Replacing side chains in a nanobody

The target is a secretion system C-terminal sorting domain-containing protein from the Bacteroidota/Chlorobiota group.

Target sequence: MIRLLIFVLFFISNSVFSQESEDKTSFELYPNPASEYINLKFSTNLSLDNHKISIHSLIGNQINFNKENLSDSEIRIYLDEFNNGYYFLIIDNLLLDKRKIIKFSKN

Starting nanobody, numbered sequentially along the chain: EVQLVESGGGVVQPGGSLRLSCAASGFTTTPDYMYWYRQAAGIERELIASIDDGGSTYYVDSVKGRFTISRDNSENTMYLQMNSLRAEDTGLYYCAAIVEDRGRDNFFNAYWGQGTLVTVSS

A model of the two together, with the target as the first chain:
Amino acid sequence: MIRLLIFVLFFISNSVFSQESEDKTSFELYPNPASEYINLKFSTNLSLDNHKISIHSLIGNQINFNKENLSDSEIRIYLDEFNNGYYFLIIDNLLLDKRKIIKFSKN
Amino acid sequence: EVQLVESGGGVVQPGGSLRLSCAASGFTTTPDYMYWYRQAAGIERELIASIDDGGSTYYVDSVKGRFTISRDNSENTMYLQMNSLRAEDTGLYYCAAIVEDRGRDNFFNAYWGQGTLVTVSS
């Protein structure tokens, strides 16, 4: 009985990990609203080198920004030169040719 | 299936006019933001105009006063009226739309058309 449970848990664990790595939302953006900075945190199965990060105003203008790598999976974007308002943070996955867009506000 | 299809491109003389259309289909809600971009040969796409779902517009300086963006939310169609066309307006004109993602706060999806060619030459 115990040996059978171990085999079942091993199978389920492997299948779940494989499927979850394909379907997950990969990014967190905080704080939102922000004042001095925002942090963009990737899941552990992503690499910063495979992603292009850009920021656009709501009207579509690209905004330049300064950033700092906090780790292999997290960057800090400084907002001290941003006007107050709403922005789109755009994350392009260069390997999958996929784009994610997250709205944030600076107060 | 969400689609954006541009039309109305063509060949025109300097000083002429063209009206571009962007037909949006397959959207479950009205796009929050719509945009016109253009791409000249060898150059990255550049924003030229934008409009939100409330009708607020923006134009880059190079087209301000010559181009007019508008949208008809009842037909999910955006337009670009281009007057006083110049040779430097030649390029591929792309429609883009941004729509809030269902069920995820502050997440959005972006869609692009395939472009319509505008050639301004004498």

All structures and outcomes here are predictions, with no binding measurements behind them.

What happens on changing the binder's alanine 110 to glutamate, in CDR3?

Prediction: The modelled interface improves, and this design becomes the running best. Ala110 only grazes the target's Ile101. The longer Glu110 rests against it and forms a salt bridge with the target's Arg99, so reach and negative charge probably both help.

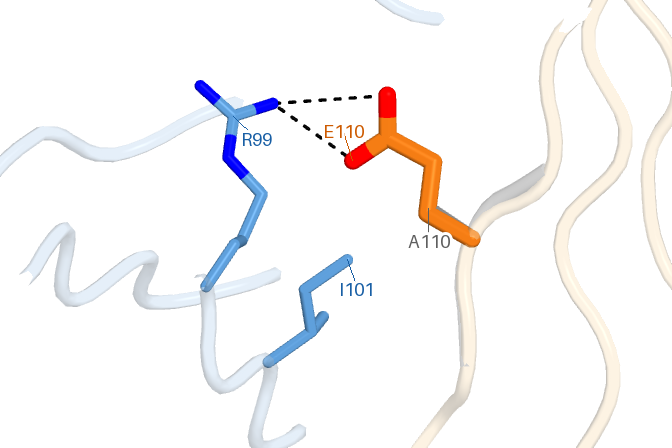
Alanine 110 to glutamate by target Arg99 and Ile101, with the old binder overlaid on the new pose (old side chain gray, new orange, target residues blue). In every panel, a dashed line is a polar contact in that particular model; a bond that most other predictions lack is treated as absent in the text.

What does changing phenylalanine 108 to tyrosine do in CDR3?

Prediction: Computed affinity holds about level, and the running best stays. Either ring lies against the target's Phe88, Ile101 and Lys103, and the backbone hydrogen bond with Ile101 persists. The added hydroxyl seems tolerated but finds no new partner.

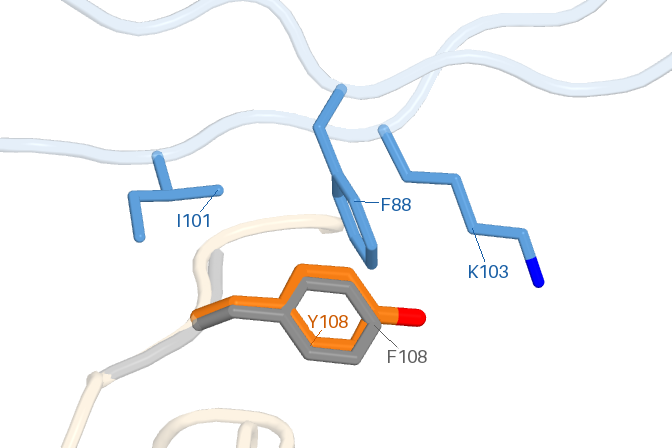
Phenylalanine 108 to tyrosine, with target Phe88, Ile101 and Lys103.

How does a design fare with tyrosine 33 to histidine and tyrosine 35 to histidine in CDR1, plus phenylalanine 107 to methionine in CDR3?

Prediction: The modelled interface deteriorates sharply, and the binder cannot be placed reliably. In the running best, Tyr33 touches target Leu58 and Phe88, while Tyr35 hydrogen-bonds to the Leu58 backbone and covers target Ile59 and Gly60. Phe107 meets target Phe27 and Ile102. Smaller, more polar histidines may suit this hydrophobic surface poorly, though no replacement is isolated here.

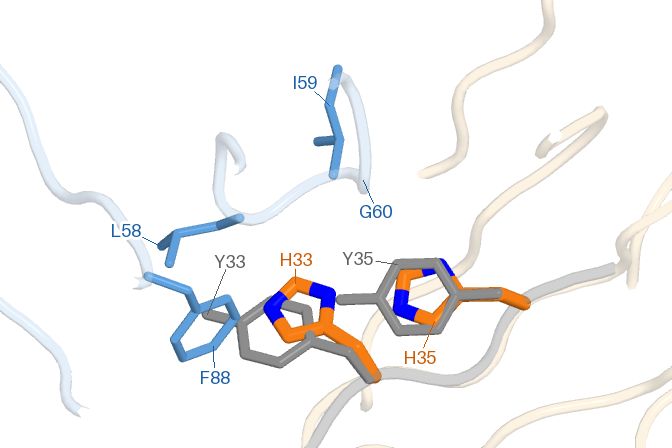
Tyrosines 33 and 35 to histidine, overlaid on the earlier pose, with target Leu58, Ile59, Gly60 and Phe88.

What about phenylalanine 107 to isoleucine alone?

Prediction: There is little change in modelled affinity, so Phe107 stays. Ile107 keeps the contact with target Ile102 and gives up the one with Phe27, suggesting that a hydrophobic side chain can serve here without a ring.

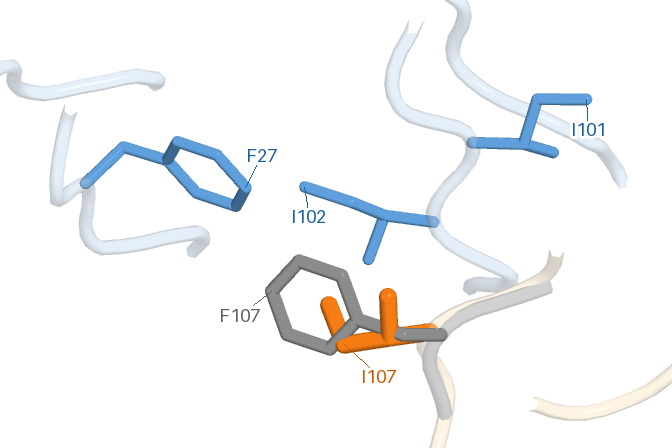
Phenylalanine 107 to isoleucine, with target Phe27, Ile101 and Ile102.

What follows from combining glutamate 100 to arginine, asparagine 106 to glycine and phenylalanine 107 to aspartate in the binder's CDR3?

Prediction: Expected affinity decreases. Glu100 has no stable partner on the target, whereas Arg100 brings positive charge near target Lys103. Gly106 retains the backbone hydrogen bond with that lysine but loses Asn106's contact with target Ile102. Asp107 trades packing against target Phe27 and Ile102 for a salt bridge with target Lys100. The bridge may not repay the lost packing, and glycine may loosen the loop.

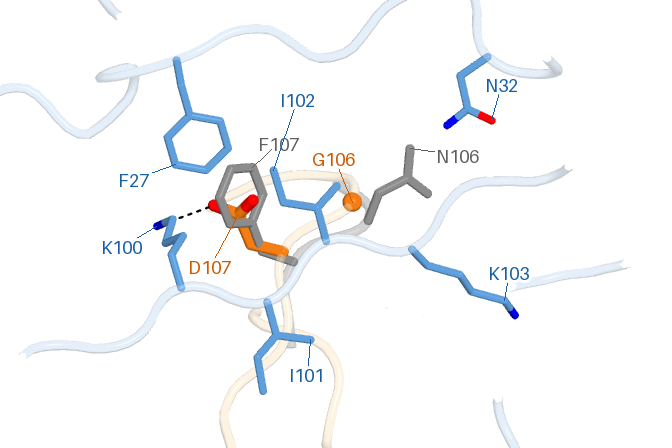
Asparagine 106 to glycine and phenylalanine 107 to aspartate, with target Phe27, Asn32 and Lys100 through Lys103.

How does the interface respond to isoleucine 98 to leucine in CDR3?

Prediction: Modelled affinity increases, and Leu98 joins Glu110 in the running best. Both isomers touch the target's Phe88, and the binder's Asn106 now also leans on target Lys103. Leucine branches farther from the backbone, which may fit the aromatic ring better and let the loop settle.

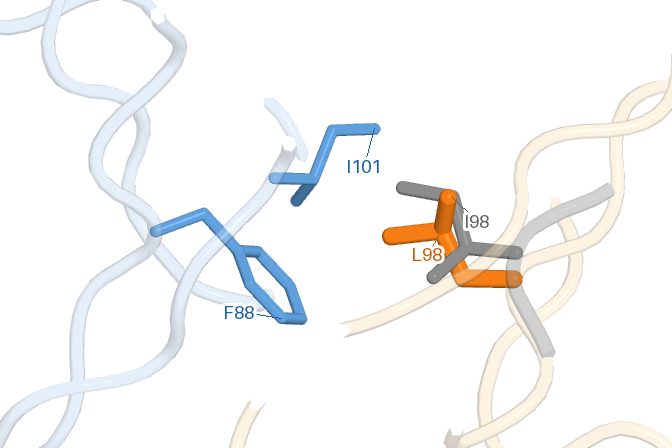
Isoleucine 98 to leucine, with target Phe88 and Ile101.

What is the effect of tyrosine 58 to arginine in the binder's CDR2?

Prediction: The modelled interface deteriorates. Tyr58 lies against target Ile59 and Asn61 and hydrogen-bonds to the latter, while Arg58 keeps only the Ile59 contact. The binder shifts, and its Phe107 leaves target Phe27. A flexible, charged chain seems a poor substitute for a ring with a polar tip.

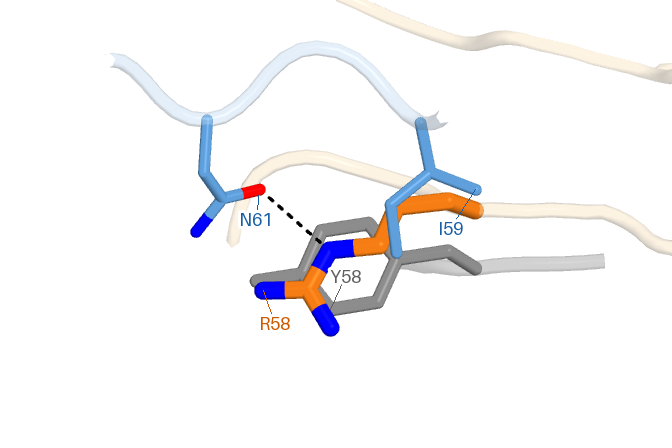
Tyrosine 58 to arginine, with target Ile59 and Asn61.

What does changing the binder's glutamate 100 to arginine do by itself?

Prediction: Computed affinity is about the same, and Glu100 is retained. Arg100 again sits near the like-charged target Lys103, and the binder's Phe107 loses touch with target Phe27. Neither appears costly, which points to positions 106 and 107 as likelier causes of the decline in the earlier combination.

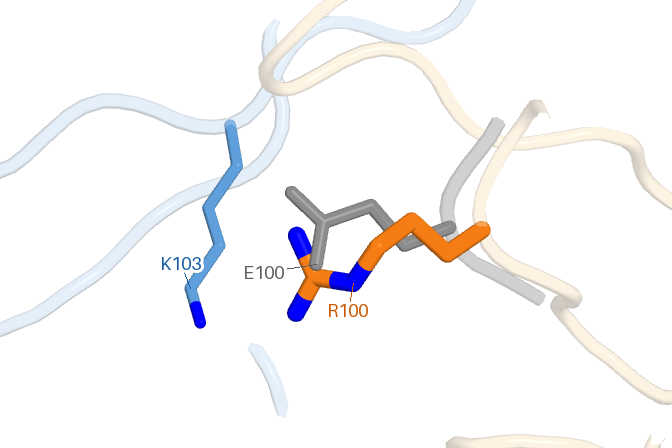
Glutamate 100 to arginine, with target Lys103.

What if the replacement is leucine 98 to arginine?

Prediction: Expected affinity decreases steeply. Position 98 leaves the target's Phe88, and the binder adopts a different pose, with Arg98 against target Leu94 and salt-bridged to Asp97. Charge is probably unwelcome beside Phe88, and a new salt bridge elsewhere need not compensate for a disrupted fit.

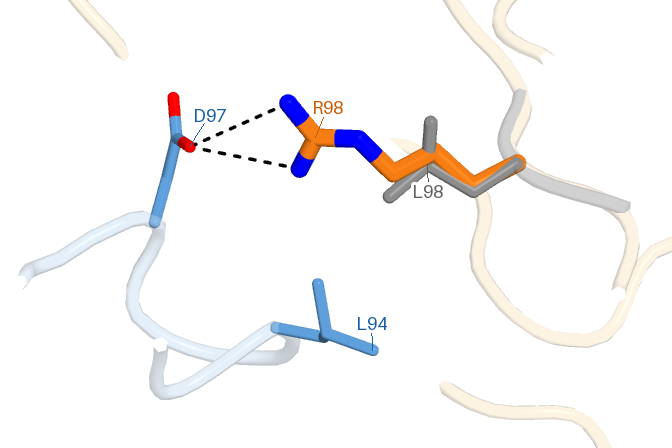
Leucine 98 to arginine by target Leu94 and Asp97, with the old binder overlaid on the new pose.

How do tyrosine 35 to isoleucine, tyrosine 58 to isoleucine and phenylalanine 107 to valine act together across the binder's CDRs?

Prediction: The modelled interface deteriorates greatly. Ile35 has no lasting contact with the target's Leu58 to Gly60 stretch, Ile58 touches target Leu58 and Ile59 but loses Asn61, and Val107 still meets target Phe27 and Ile102. As the binder shifts, its Tyr33 leaves Leu58, its Ser50 loses a hydrogen bond to the Ile59 backbone, and its Leu98 moves from target Phe88 to Ile101. Binder Asp101 gains a salt bridge with target Lys100, and binder Arg104 reaches Phe27, without rescuing the design. The tyrosines plausibly anchor the pose through hydrogen bonds that isoleucine side chains cannot make.

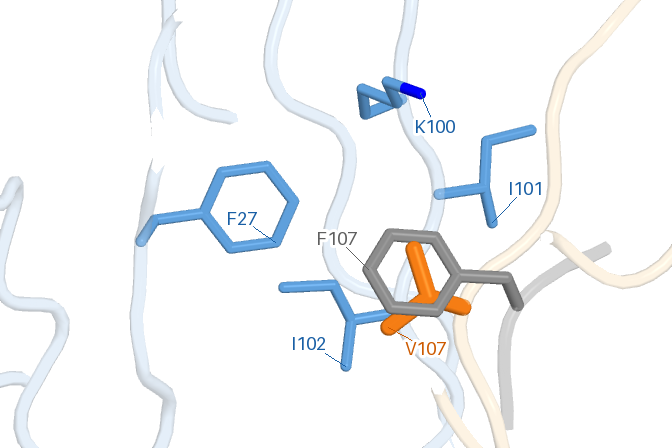
Phenylalanine 107 to valine, with target Phe27, Lys100, Ile101 and Ile102.

What comes of changing the binder's tyrosine 33 to glutamine, tyrosine 58 to histidine and leucine 98 to valine?

Prediction: With these replacements, modelled affinity decreases. Gln33 still touches target Leu58 but lacks Tyr33's contact with Phe88 and its hydrogen bond to Lys103. His58 keeps target Ile59 and loses Asn61. Val98 remains on Phe88, while binder Asn106 no longer rests against Lys103. Smaller side chains seem to thin the interface, though their separate effects are unknown.

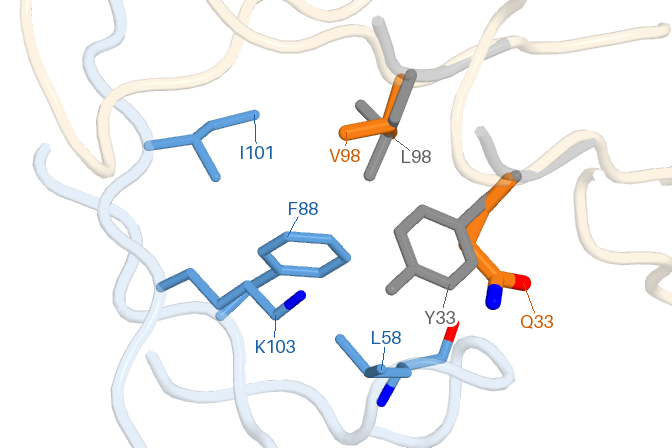
Tyrosine 33 to glutamine and leucine 98 to valine, with target Leu58, Phe88, Ile101 and Lys103.

With Leu98 in place, what does returning glutamate 110 to alanine do?

Prediction: A large decrease in computed affinity follows. The salt bridge to target Arg99 disappears, contact with Ile101 becomes marginal, and the binder's Tyr58 loses its hydrogen bond to target Asn61. Glu110 may therefore steady the interface beyond its own neighbours.

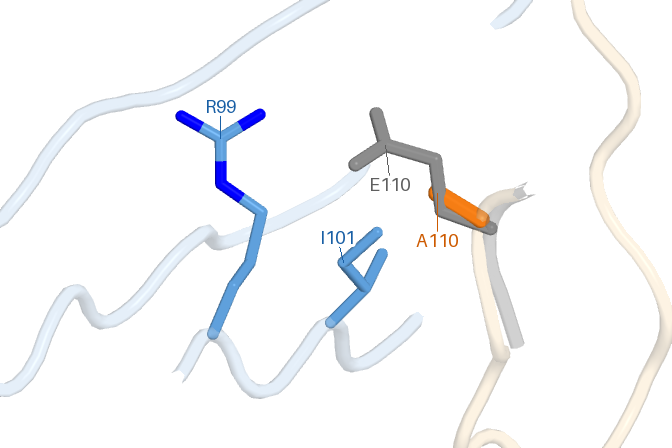
Glutamate 110 to alanine, with target Arg99 and Ile101.

What happens when serine 50 to glycine in CDR2 accompanies phenylalanine 107 to proline and glutamate 110 to aspartate?

Prediction: The modelled interface deteriorates severely, leaving no trustworthy pose. Glycine lacks the hydroxyl that Ser50 offers the target's Ile59 backbone. Proline removes the ring that meets target Phe27 and Ile102 and constrains the loop, while aspartate has less reach toward target Arg99. Any of these could contribute.

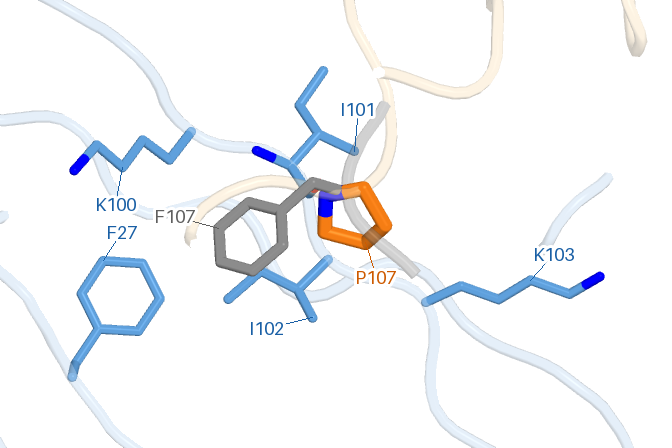
Phenylalanine 107 to proline, overlaid on the earlier pose, with target Phe27 and Lys100 through Lys103.

How does glutamate 110 to leucine compare with the running best?

Prediction: Expected affinity decreases greatly. Leu110 only brushes target Arg99 and Ile101, and binder Ser50 loses its hydrogen bond to the target's Ile59 backbone. Taken with the alanine result, this suggests that bulk is not enough and that the negative charge matters.

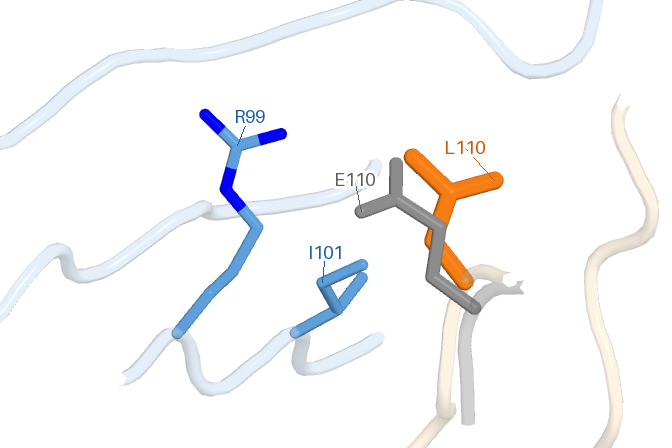
Glutamate 110 to leucine, with target Arg99 and Ile101.

What results from tyrosine 33 to tryptophan, asparagine 106 to glutamate and phenylalanine 108 to histidine?

Prediction: The modelled interface deteriorates drastically, and the binder's placement becomes uncertain. The running best uses Tyr33 and Phe108 to cover target Phe88, and they join Asn106 around target Lys103. Tryptophan may crowd this patch, or histidine may be too polar for it, but there are no reliable new contacts to identify the cause.

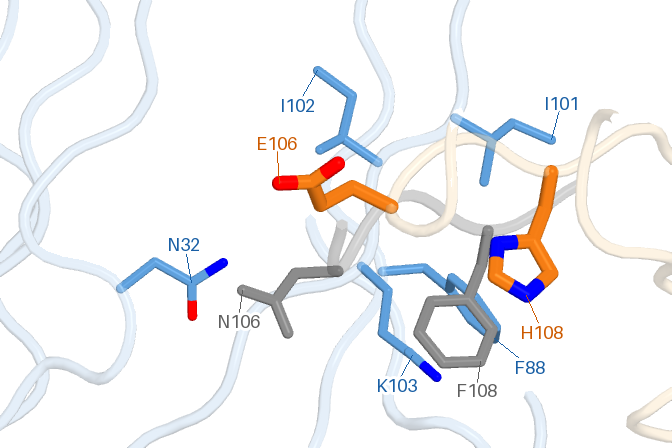
Phenylalanine 108 to histidine and asparagine 106 to glutamate, with target Asn32, Phe88 and Ile101 through Lys103.

What about asparagine 106 to tyrosine on its own?

Prediction: Modelled affinity is essentially unchanged, and Asn106 stays. Tyr106 gives up the packing against target Lys103 but preserves the hydrogen bond between their backbones. That bond needs no particular side chain, which may explain the tolerance.

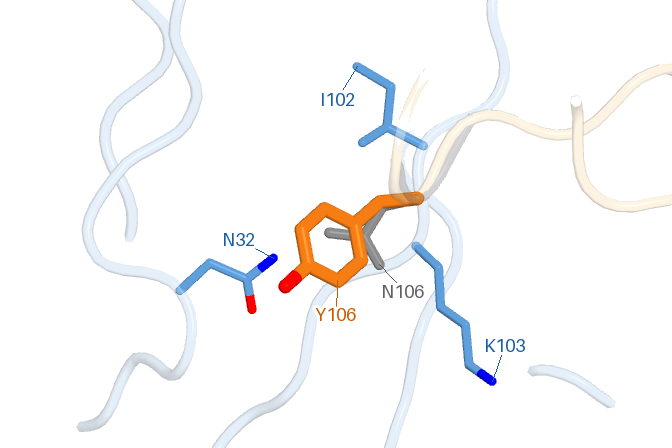
Asparagine 106 to tyrosine, with target Asn32, Ile102 and Lys103.

How does CDR3 take leucine 98 to isoleucine, aspartate 105 to proline and glutamate 110 to alanine?

Prediction: Computed affinity decreases sharply, and no dependable pose emerges. The design undoes both adopted replacements, altering the side chain that meets target Phe88 and removing the partner of target Arg99. Asp105 has no persistent target contact, though proline could reshape the loop. Losing Glu110 is already very costly alone, so proline's share is unclear.

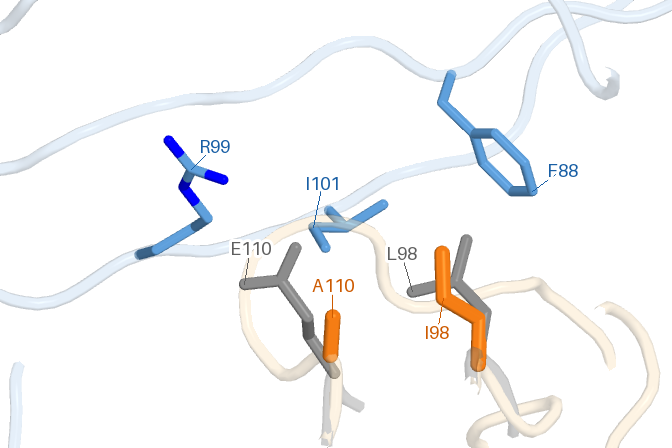
Leucine 98 to isoleucine and glutamate 110 to alanine, overlaid on the earlier pose, with target Phe88, Arg99 and Ile101.

What do valine 99 to glutamate, glycine 103 to arginine and phenylalanine 108 to tyrosine do together in the binder's CDR3?

Prediction: The modelled interface improves, and all three enter the running best. Binder positions 99 and 103 have no stable target contact before or after. Tyr108 repeats phenylalanine's contacts with target Phe88, Ile101 and Lys103, including the backbone bond to Ile101, and was neutral alone in an earlier design. The contacts do not explain this gain.

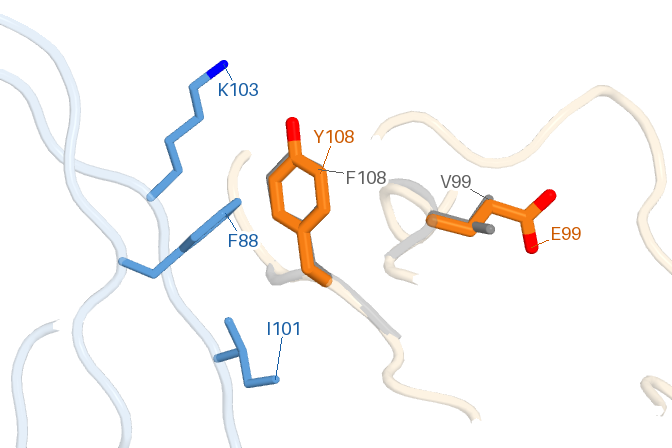
Phenylalanine 108 to tyrosine and valine 99 to glutamate, with target Phe88, Ile101 and Lys103.

That design is the overall best, with a confidently modelled interface and a large increase in predicted affinity over the start. It carries isoleucine 98 to leucine, valine 99 to glutamate, glycine 103 to arginine, phenylalanine 108 to tyrosine and alanine 110 to glutamate.

Final nanobody: EVQLVESGGGVVQPGGSLRLSCAASGFTTTPDYMYWYRQAAGIERELIASIDDGGSTYYVDSVKGRFTISRDNSENTMYLQMNSLRAEDTGLYYCAALEEDRRRDNFYNEYWGQGTLVTVSS

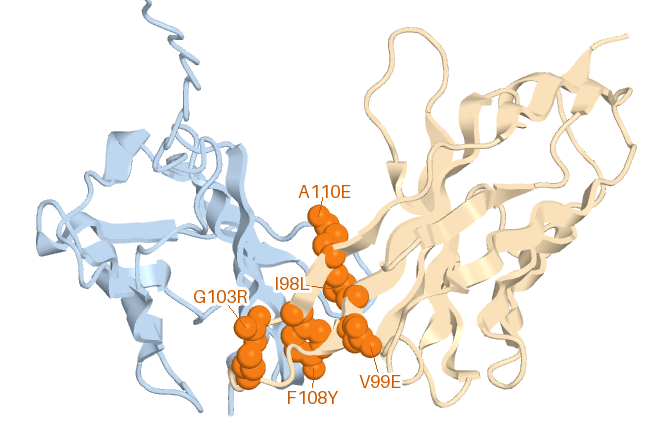
The final complex, with the target pale blue, the binder pale orange and side chains that differ from the start as orange spheres.

Along the target's strands, the predictions favor hydrophobic packing supported by a well-placed negative charge. Glutamate at binder position 110 pairs with target Arg99, and leucine at 98 is preferred against target Phe88. Position 108 accepts phenylalanine or tyrosine, and 107 accepts phenylalanine or isoleucine against target Ile102. The backbones of 106 and 108 bond to target Lys103 and Ile101, respectively, with some freedom in the side chain at 106.

At the target's loop from Leu58 to Asn61, the predictions favor keeping the binder's Tyr33, Tyr35, Ser50 and Tyr58, whose side chains can both pack and hydrogen-bond, although only Tyr58 is tested alone. They disfavor arginine at binder positions 58 and 98, and alanine or leucine at 110. Combinations that replace several interface aromatics or put proline in CDR3 also fare poorly, and new salt bridges bring no net predicted benefit where established packing is lost.